Editing a nanobody against a fungal carrier domain

The starting design was a nanobody (VHH) that lay side-on against the carrier domain of hybrid PKS-NRPS synthetase 1 from Dothistroma septosporum, using its framework as well as its CDR2 and CDR3 loops. All structures and outcomes here were computed, and none was tested by experiment.

Target sequence: SADQLVEAEVLRIWREVLGEEAHLDSESDFFSVGGDSLLVIKLQAGIKALMGLSISLAELYETSTLREMAEKMASVR

Starting nanobody: QLQLVESGGGLVQAGGSMRLSCAASRNDGIGTMGWHRQAPGKQRELVAKISSTKIRYADSVKGRFTISRDNTKNTVYLQMNSLKVEDTAVYYCAAFLTTDPGMYWGQGTQVTVSS

Structure prediction before any mutation:
């Protein structure tokens, strides 16, 4: 589905930011799995570079699971 | 700076209930607050989070756990009912601070559910 495709895009960026060996699924929370304030800045930059979307840090904190973040990205595309 | 202090953890029998509390050191600038947990040998995971507009739960705890927030005390609570052995973990309070943006964590409180 379109939502599954967006989730795959976001997951790819998460793996670049967090490291490829993280065990991640739709319910993973960026901050639970090793994300921090510096890594969220890299995530924001990756979303802009790879998906063309500008999203605030506050929104990334509010949509911190993979599923939520993908839903947010799909909604603003 | 934000300090978060958890309380309420301990030992409980399966099927029982427990309430965790987390007091924040300041009254303003706090956005989303939540609870995460880490069981031995496992990755830390989100349990529940609450903002001014949204509440979200992990699927594994829906219907059993309730998050709430008392803004007059800057305190977030996690009411845990129908506890299972697999709920055994260190539970961490977390909060997003908007004025000095970042995620802040408490020290954690151990919850042990015995059969």
């Amino acid at each position: 589905s379109a939502d599954q495709l967006v989730e795959a895009e976001v997951l790819r960026i998460w793996r670049e930011v967090l490291g490829e060996e993280a065990h991640l699924d739709s319910e993973s929370d960026f901050f639970s799995v090793g994300g921090d304030s510096l890594l969220v800045i890299k995530l924001q930059a990756g979303i802009k570079a790879l998906m063309g979307l500008s999203i605030s840090l506050a929104e990334l904190y509010e949509t911190s699971t993979l599923r939520e973040m993908a839903e947010k990205m799909a909604s603003v595309r | 700076q934000l300090q978060l202090v958890e309380s309420g953890g301990g030992l409980v029998q399966a099927g029982g209930s427990m309430r965790l509390s987390c007091a924040a050191s300041r009254n303003d600038g706090i956005g989303t607050m939540g609870w995460h947990r880490q069981a031995p040998g496992k990755q830390r995971e989100l349990v529940a989070k609450i903002s001014s507009t949204k509440i979200r739960y992990a699927d594994s705890v829906k219907g059993r756990f309730t998050i709430s927030r008392d803004n007059t005390k800057n305190t977030v609570y996690l009411q845990m009912n129908s506890l299972k052995v697999e709920d055994t973990a260190v539970y961490y309070c977390a909060a997003f601070l908007t004025t000095d943006p970042g995620m802040y964590w408490g020290q954690g409180t151990q919850v042990t559910v015995s059969s």

Residues are numbered sequentially along each chain, not by an antibody scheme. In the framework, His36, Gln43, Arg44 and Leu46 met the target's Asp29, Ser32 and Val33, Trp105 rested on its Phe31, and Asp59 sat near its like-charged Glu27. In CDR2, Lys49 hydrogen-bonded to the target's Ser64 and Glu62 backbone, while both Lys49 and Arg56 formed salt bridges with its Glu68. In CDR3, Phe96 lay against the target's Ala58 and Tyr61, and Met103 against its Phe31 and Tyr61. Each mutant was made from the running best, initially this design, and compared with it.

1. Lys49→Arg with Gly102→Asn came out far behind in the prediction. The mutant could not be placed reliably on the target. Arginine kept the positive charge, but its broad tip may not have fitted where lysine reached the target's Glu62, Ser64 and Glu68. Replacing Gly102, which had only grazed the target from CDR3, could also have contributed.

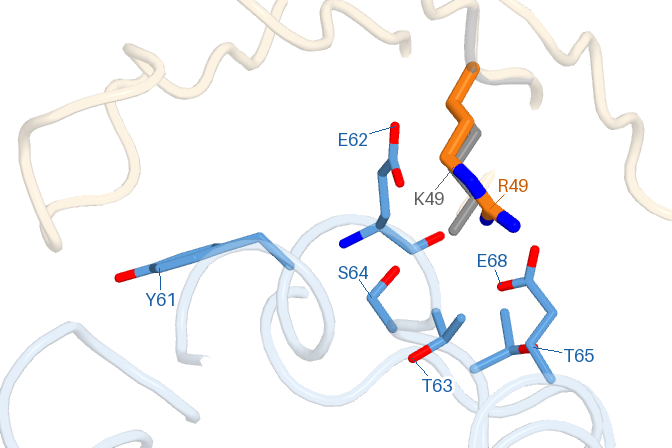
Lys49→Arg is overlaid on the earlier pose, with the old side chain gray, the new one orange and target residues including Glu62, Ser64 and Glu68 blue. Here and below, any dashes link polar atoms that lie close in one sampled model; the description keeps to bonds found in a majority of the models.

2. Phe96→Leu, on its own, came out behind. The ring had covered the target's Ala58 and Tyr61, and with leucine no dependable binding arrangement emerged. Both residues are hydrophobic, so this helical surface probably favored the larger, flatter shape.

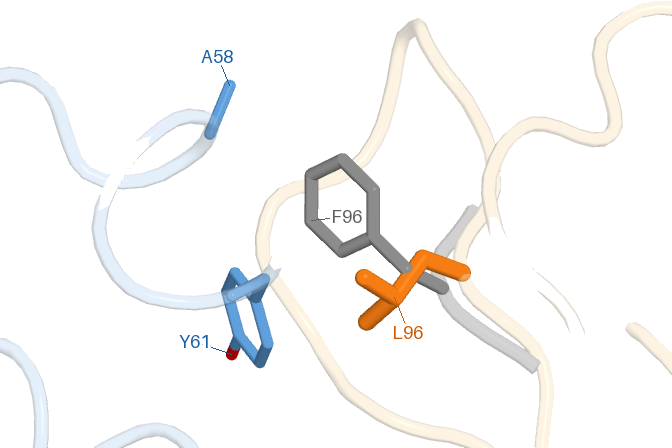
Phe96→Leu is overlaid on the earlier pose beside target Ala58 and Tyr61.

3. Phe96→Tyr came out ahead in the prediction and became the running best. Tyrosine kept an aromatic ring against the target's Ala58 and Tyr61 while adding a hydroxyl group. Its partners were unchanged, so the contacts did not explain the gain.

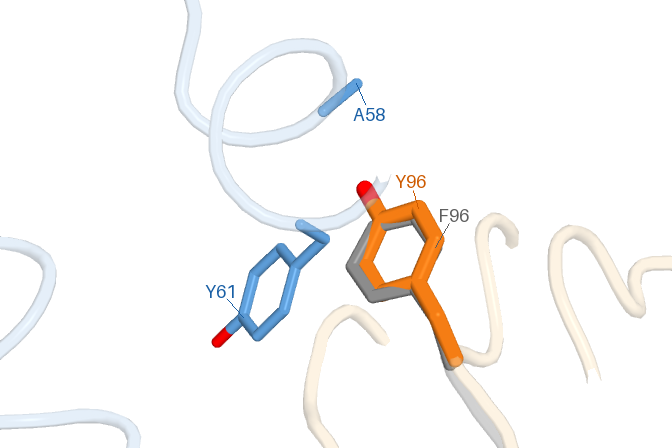
Phe96→Tyr is shown with target Ala58 and Tyr61.

4. Pairing Ser51→Arg with Gly102→Tyr left the mutant behind. Both positions went from marginal to closer contact: Arg51 in CDR2 formed a salt bridge with the target's Glu62, and Tyr102 leaned on its Ser37. The binder's Pro101 backbone gained hydrogen bonds too, but Trp105 lost its contact with target Phe31, which may have outweighed the additions.

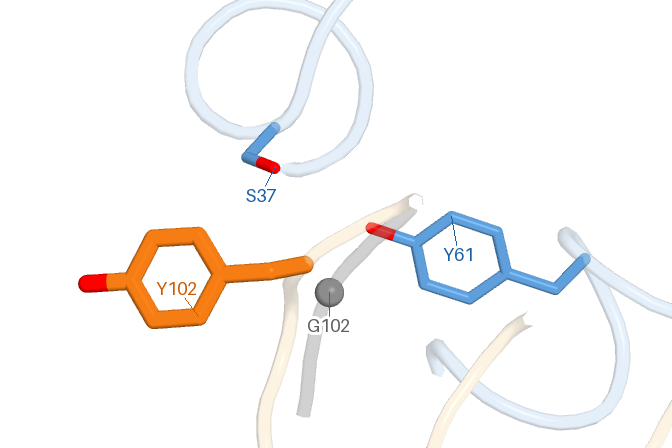
Gly102→Tyr is shown near target Ser37 and Tyr61.

5. Lys49→His and Arg56→His together came out far behind. Both original residues had formed salt bridges with the target's Glu68, and the mutant had no convincing placement. Histidine is shorter and mostly uncharged at neutral pH, so it probably served this acidic patch poorly.

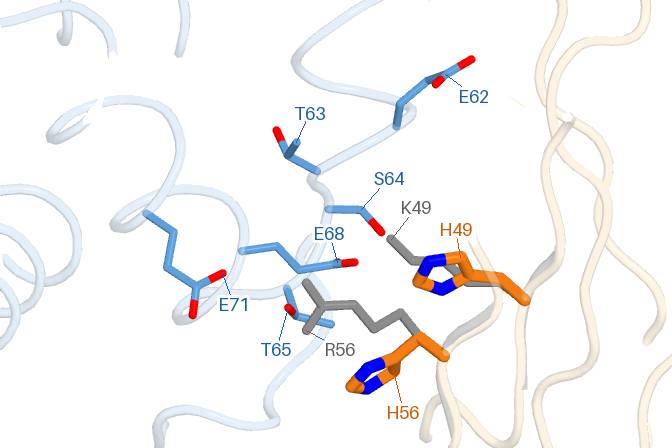
Lys49→His and Arg56→His are overlaid on the earlier pose near target Glu62, Ser64 and Glu68.

6. Arg56→Tyr with Met103→Arg came out ahead, and both edits joined Tyr96 in the running best. Tyr56 gave up a salt bridge but lay across the target's Thr65 and Glu68. Arg103 kept methionine's contacts with target Phe31 and Tyr61, plausible for a long side chain whose flat, charged tip suits aromatic rings. The binder's Pro101 also gained contact with target Ile41 and a backbone hydrogen bond to Tyr61, while its Arg44 lost a hydrogen bond. Neither edit could be credited alone.

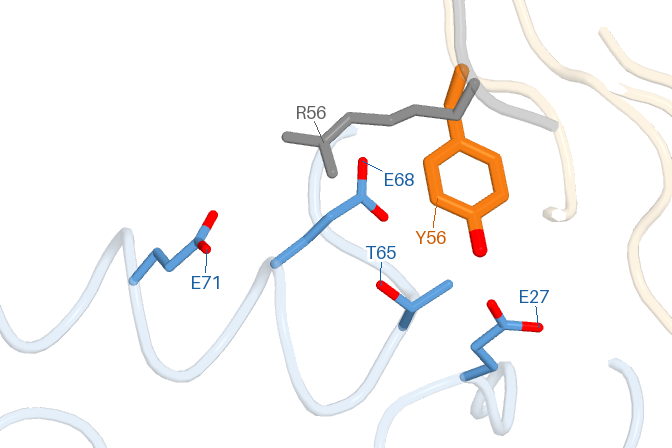
Arg56→Tyr is shown with target Thr65 and Glu68.

7. The prediction put Tyr96→Arg with Gly102→Asp far behind. In the running best, Tyr96 had covered the target's Ala58 and Tyr61 and hydrogen-bonded to the Ala58 backbone, whereas the mutant's position was uncertain. Losing that ring could have been responsible, as could replacing a flexible glycine with an acid near an already acidic target.

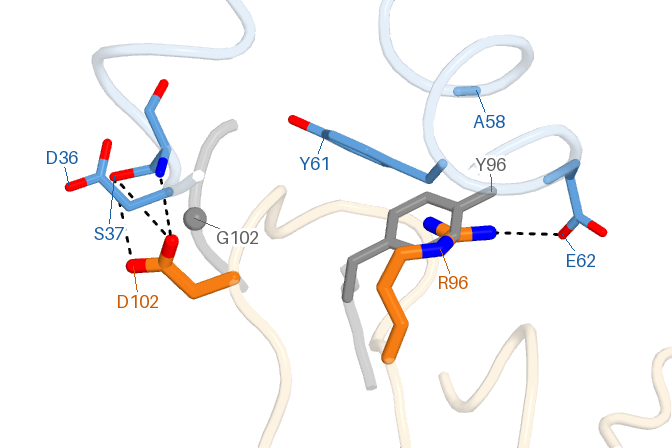
Tyr96→Arg and Gly102→Asp are shown among target Asp36, Ser37, Ala58 and Tyr61.

8. Lys49→Thr, as a single edit, came out far behind in the prediction. No trustworthy arrangement of the complex remained. Short, neutral threonine presumably could not replace lysine's bonds to the target's Glu62 backbone, Ser64 and Glu68. With no second edit involved, this was the clearest evidence that Lys49 mattered.

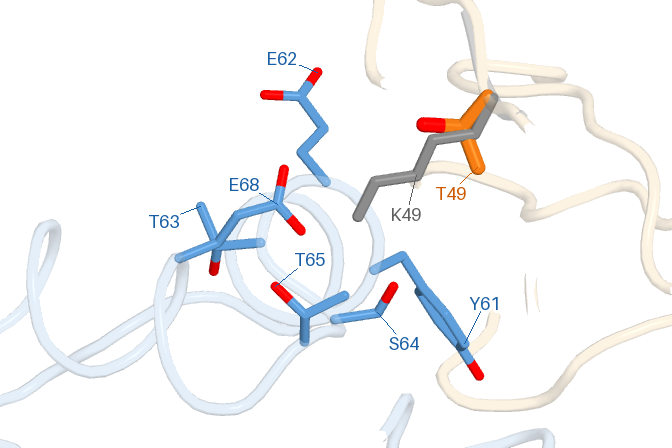
Lys49→Thr is overlaid on the earlier pose beside target Glu62, Ser64 and Glu68.

9. Tyr56→Asp combined with Arg103→Gly came out behind. Aspartate put a negative charge near the target's Glu68, where the ring had rested, and glycine gave up the contacts with its Phe31 and Tyr61. Both changes looked unfavorable, and new hydrogen bonds from the binder's Ser51 and Thr53 to target Glu62 apparently did not compensate.

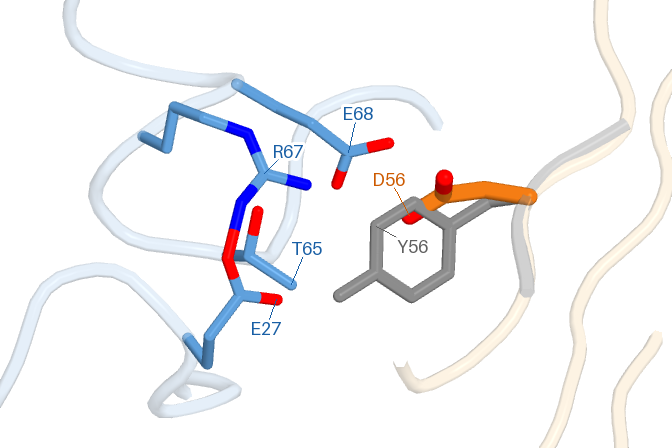
Tyr56→Asp is shown with target Thr65, Arg67 and Glu68.

10. With Tyr96→Leu and Arg103→Phe, the mutant fell behind the running best. Phe103 still met the target's Phe31 and Tyr61, but Leu96 reached only Tyr61, losing both the packing and the hydrogen bond at Ala58. The binder's Pro101 lost its contacts as well. Given mutant 2, leucine was the likelier cause.

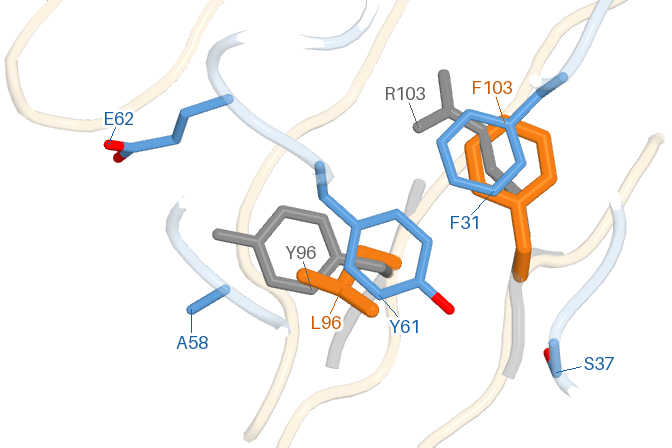
Tyr96→Leu and Arg103→Phe are shown against target Phe31, Ala58 and Tyr61.

11. Tyr56→Glu with Tyr96→Leu came out far behind. One ring had rested on the target's Thr65 and Glu68 and the other on its Ala58 and Tyr61, and without them the binder could not be positioned with confidence. Repulsion between Glu56 and target Glu68 may have compounded the cost of leucine.

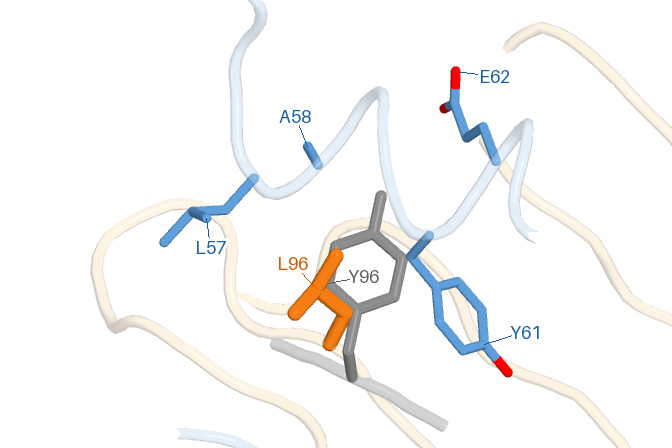
Tyr96→Leu is shown near target Leu57, Ala58 and Tyr61.

12. Lys54→Ser with Tyr96→Phe came out about level, so the running best stayed. Serine dropped the salt bridge that Lys54 in CDR2 had made with the target's Glu68. Phe96 lost the hydrogen bond to target Ala58 but still covered that residue and Tyr61. Neither polar contact seemed essential, although the edits could have offset each other.

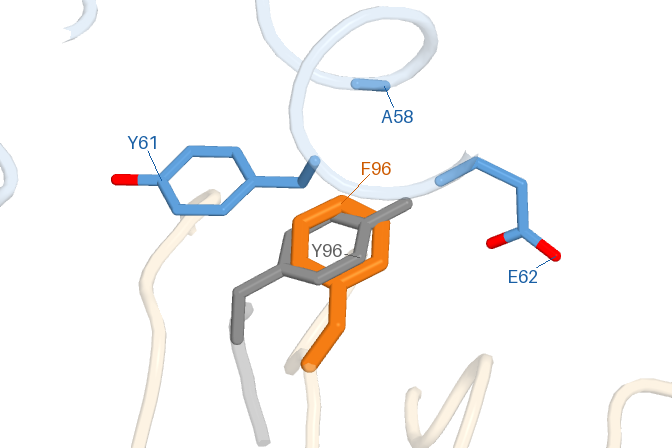
Tyr96→Phe is shown with target Ala58, Tyr61 and Glu62.

13. Gly102→Trp came out behind in the prediction. Where glycine had only brushed the target, tryptophan pressed against its Ser37, and the backbones of binder residues 101 and 103 gained hydrogen bonds to that serine. These contacts did not explain the setback. Perhaps the loop benefited from glycine's backbone freedom.

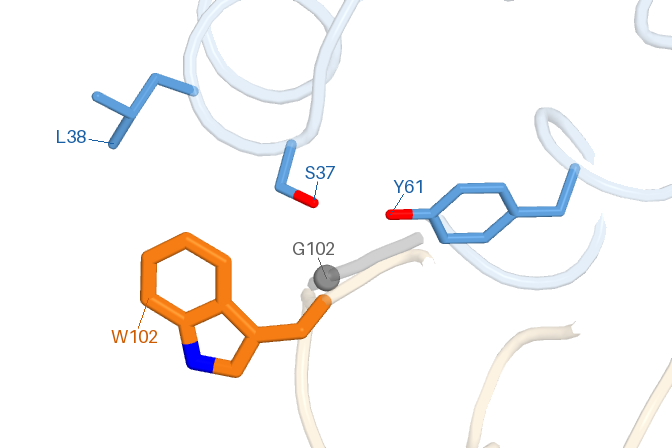
Gly102→Trp is shown beside target Ser37, Leu38 and Tyr61.

14. Thr32→Gln together with Tyr56→Arg finished behind. Gln32 in CDR1 turned a faint contact into a hydrogen bond to the target's Tyr61 backbone. Arg56 regained its salt bridge with target Glu68 but left Thr65. Meanwhile the binder's Lys54 lost its own bridge to Glu68, and Leu46 its backbone hydrogen bond to target Ser32, so the new bonds may merely have displaced old ones.

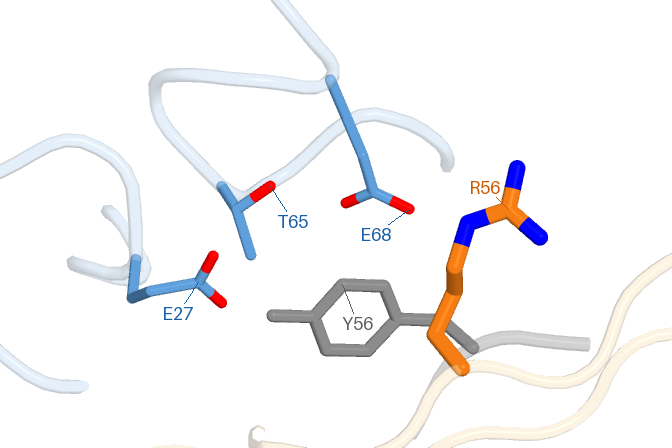
Tyr56→Arg is shown with target Glu27, Thr65 and Glu68.

15. Ser51→Gly and Arg103→Thr sent the mutant far behind. Glycine lost serine's contact with the target's Glu62, and threonine scarcely reached its Phe31 and Tyr61. The binder's Lys54 and Tyr96 also lost contact with target Glu68 and Ala58, respectively, suggesting that the shorter side chains loosened the modelled interface more widely.

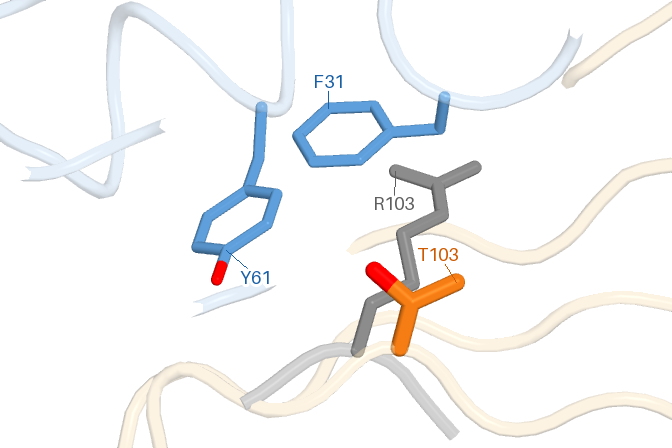
Arg103→Thr is shown near target Phe31 and Tyr61.

16. Tyr96→Phe with Arg103→Trp came out ahead in the prediction, and both edits were carried forward. Trp103 set its broad ring against the target's Phe31 and Tyr61 and added a backbone hydrogen bond to Ser37. Phe96 stayed on target Ala58 and Tyr61 without tyrosine's hydrogen bond, while the binder's Ser51 and Pro101 lost contacts. Better aromatic packing was a plausible reason, though neither edit was tested alone here.

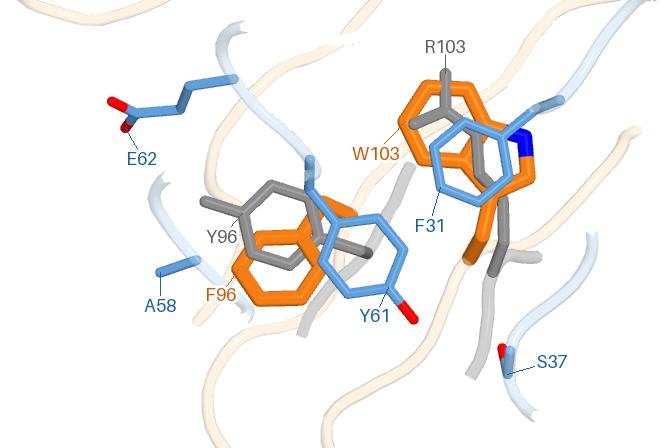
Tyr96→Phe and Arg103→Trp are shown with target Phe31, Ser37, Ala58 and Tyr61.

17. Lys54→Arg with Trp103→Met came out behind. Arg54 kept the salt bridge to the target's Glu68 and also reached its Glu62. Met103 still touched target Phe31 and Tyr61 but lacked the backbone hydrogen bond to Ser37. Losing that bond and the large ring may have cost more than the polar contacts gained elsewhere could repay.

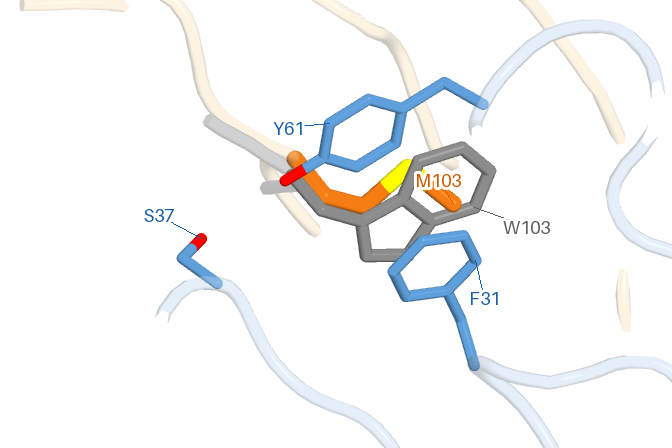
Trp103→Met is shown beside target Phe31, Ser37 and Tyr61.

18. Phe96→Trp and Trp103→Ile roughly tied with the running best and were not kept. Trp96 extended from the target's Ala58 and Tyr61 onto Leu57, while Ile103 preserved the contacts with its Phe31, Tyr61 and Ser37. A larger side chain at one position may have balanced a smaller one at the other.

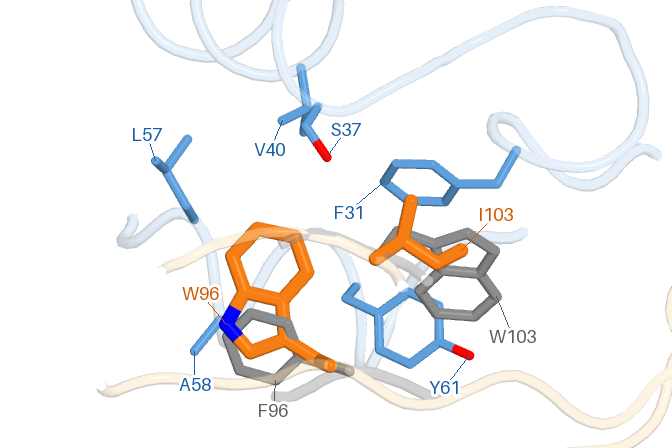
Phe96→Trp and Trp103→Ile are shown among target Phe31, Ser37, Leu57, Ala58 and Tyr61.

19. Thr32→Asp with Lys54→His came out far behind in the prediction. The mutant had no reliable placement. Thr32 had sat at the edge of the target's Glu62, and Lys54 had paired with its Glu68, so adding an acid while removing a positive charge probably worsened the electrostatic match.

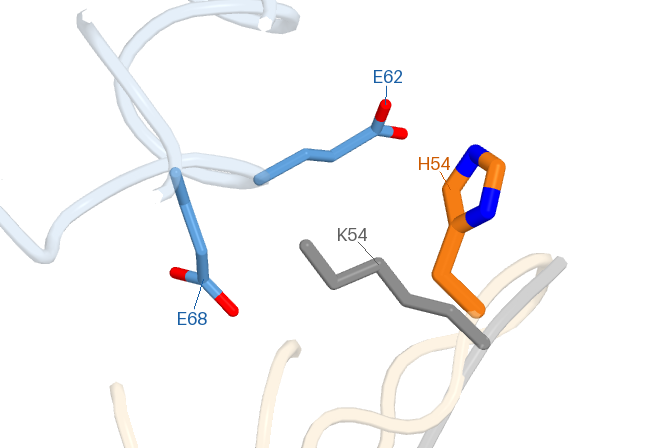
Lys54→His is shown with target Glu62 and Glu68.

The overall best was mutant 16, which came out far ahead of the starting design, with a predicted interface of moderate confidence. Because position 96 had returned to phenylalanine, it differed from the start only by Arg56→Tyr and Met103→Trp.

Final nanobody: QLQLVESGGGLVQAGGSMRLSCAASRNDGIGTMGWHRQAPGKQRELVAKISSTKIYYADSVKGRFTISRDNTKNTVYLQMNSLKVEDTAVYYCAAFLTTDPGWYWGQGTQVTVSS

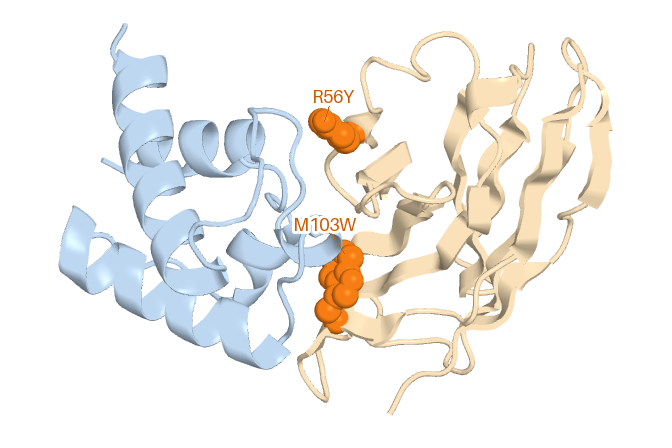
The final complex is shown with the target pale blue, the binder pale orange and the side chains from Arg56→Tyr and Met103→Trp as orange spheres.

Against the target's Phe31, Ala58 and Tyr61, the predictions favored an aromatic ring at binder position 96 and a substantial side chain at 103. Phenylalanine with tryptophan did best, and tryptophan with isoleucine did about as well. Beside them, the framework supplied Trp105 against target Phe31, and hydrogen bonds from His36 and the Leu46 backbone to target Ser32.

Along the target's acidic stretch from Glu62 to Glu68, the predictions favored lysine at binder position 49, since every mutant that replaced it fell far behind. The best design supported it with a salt bridge from Lys54 and with Tyr56 lying on target Thr65.

They disfavored leucine or arginine at binder position 96, glycine or threonine at 103, acids at 32 or 56, and every tested replacement of Gly102, though much of that evidence came from paired edits. Extra contacts alone were a poor guide, because several mutants gained hydrogen bonds or salt bridges and still came out behind.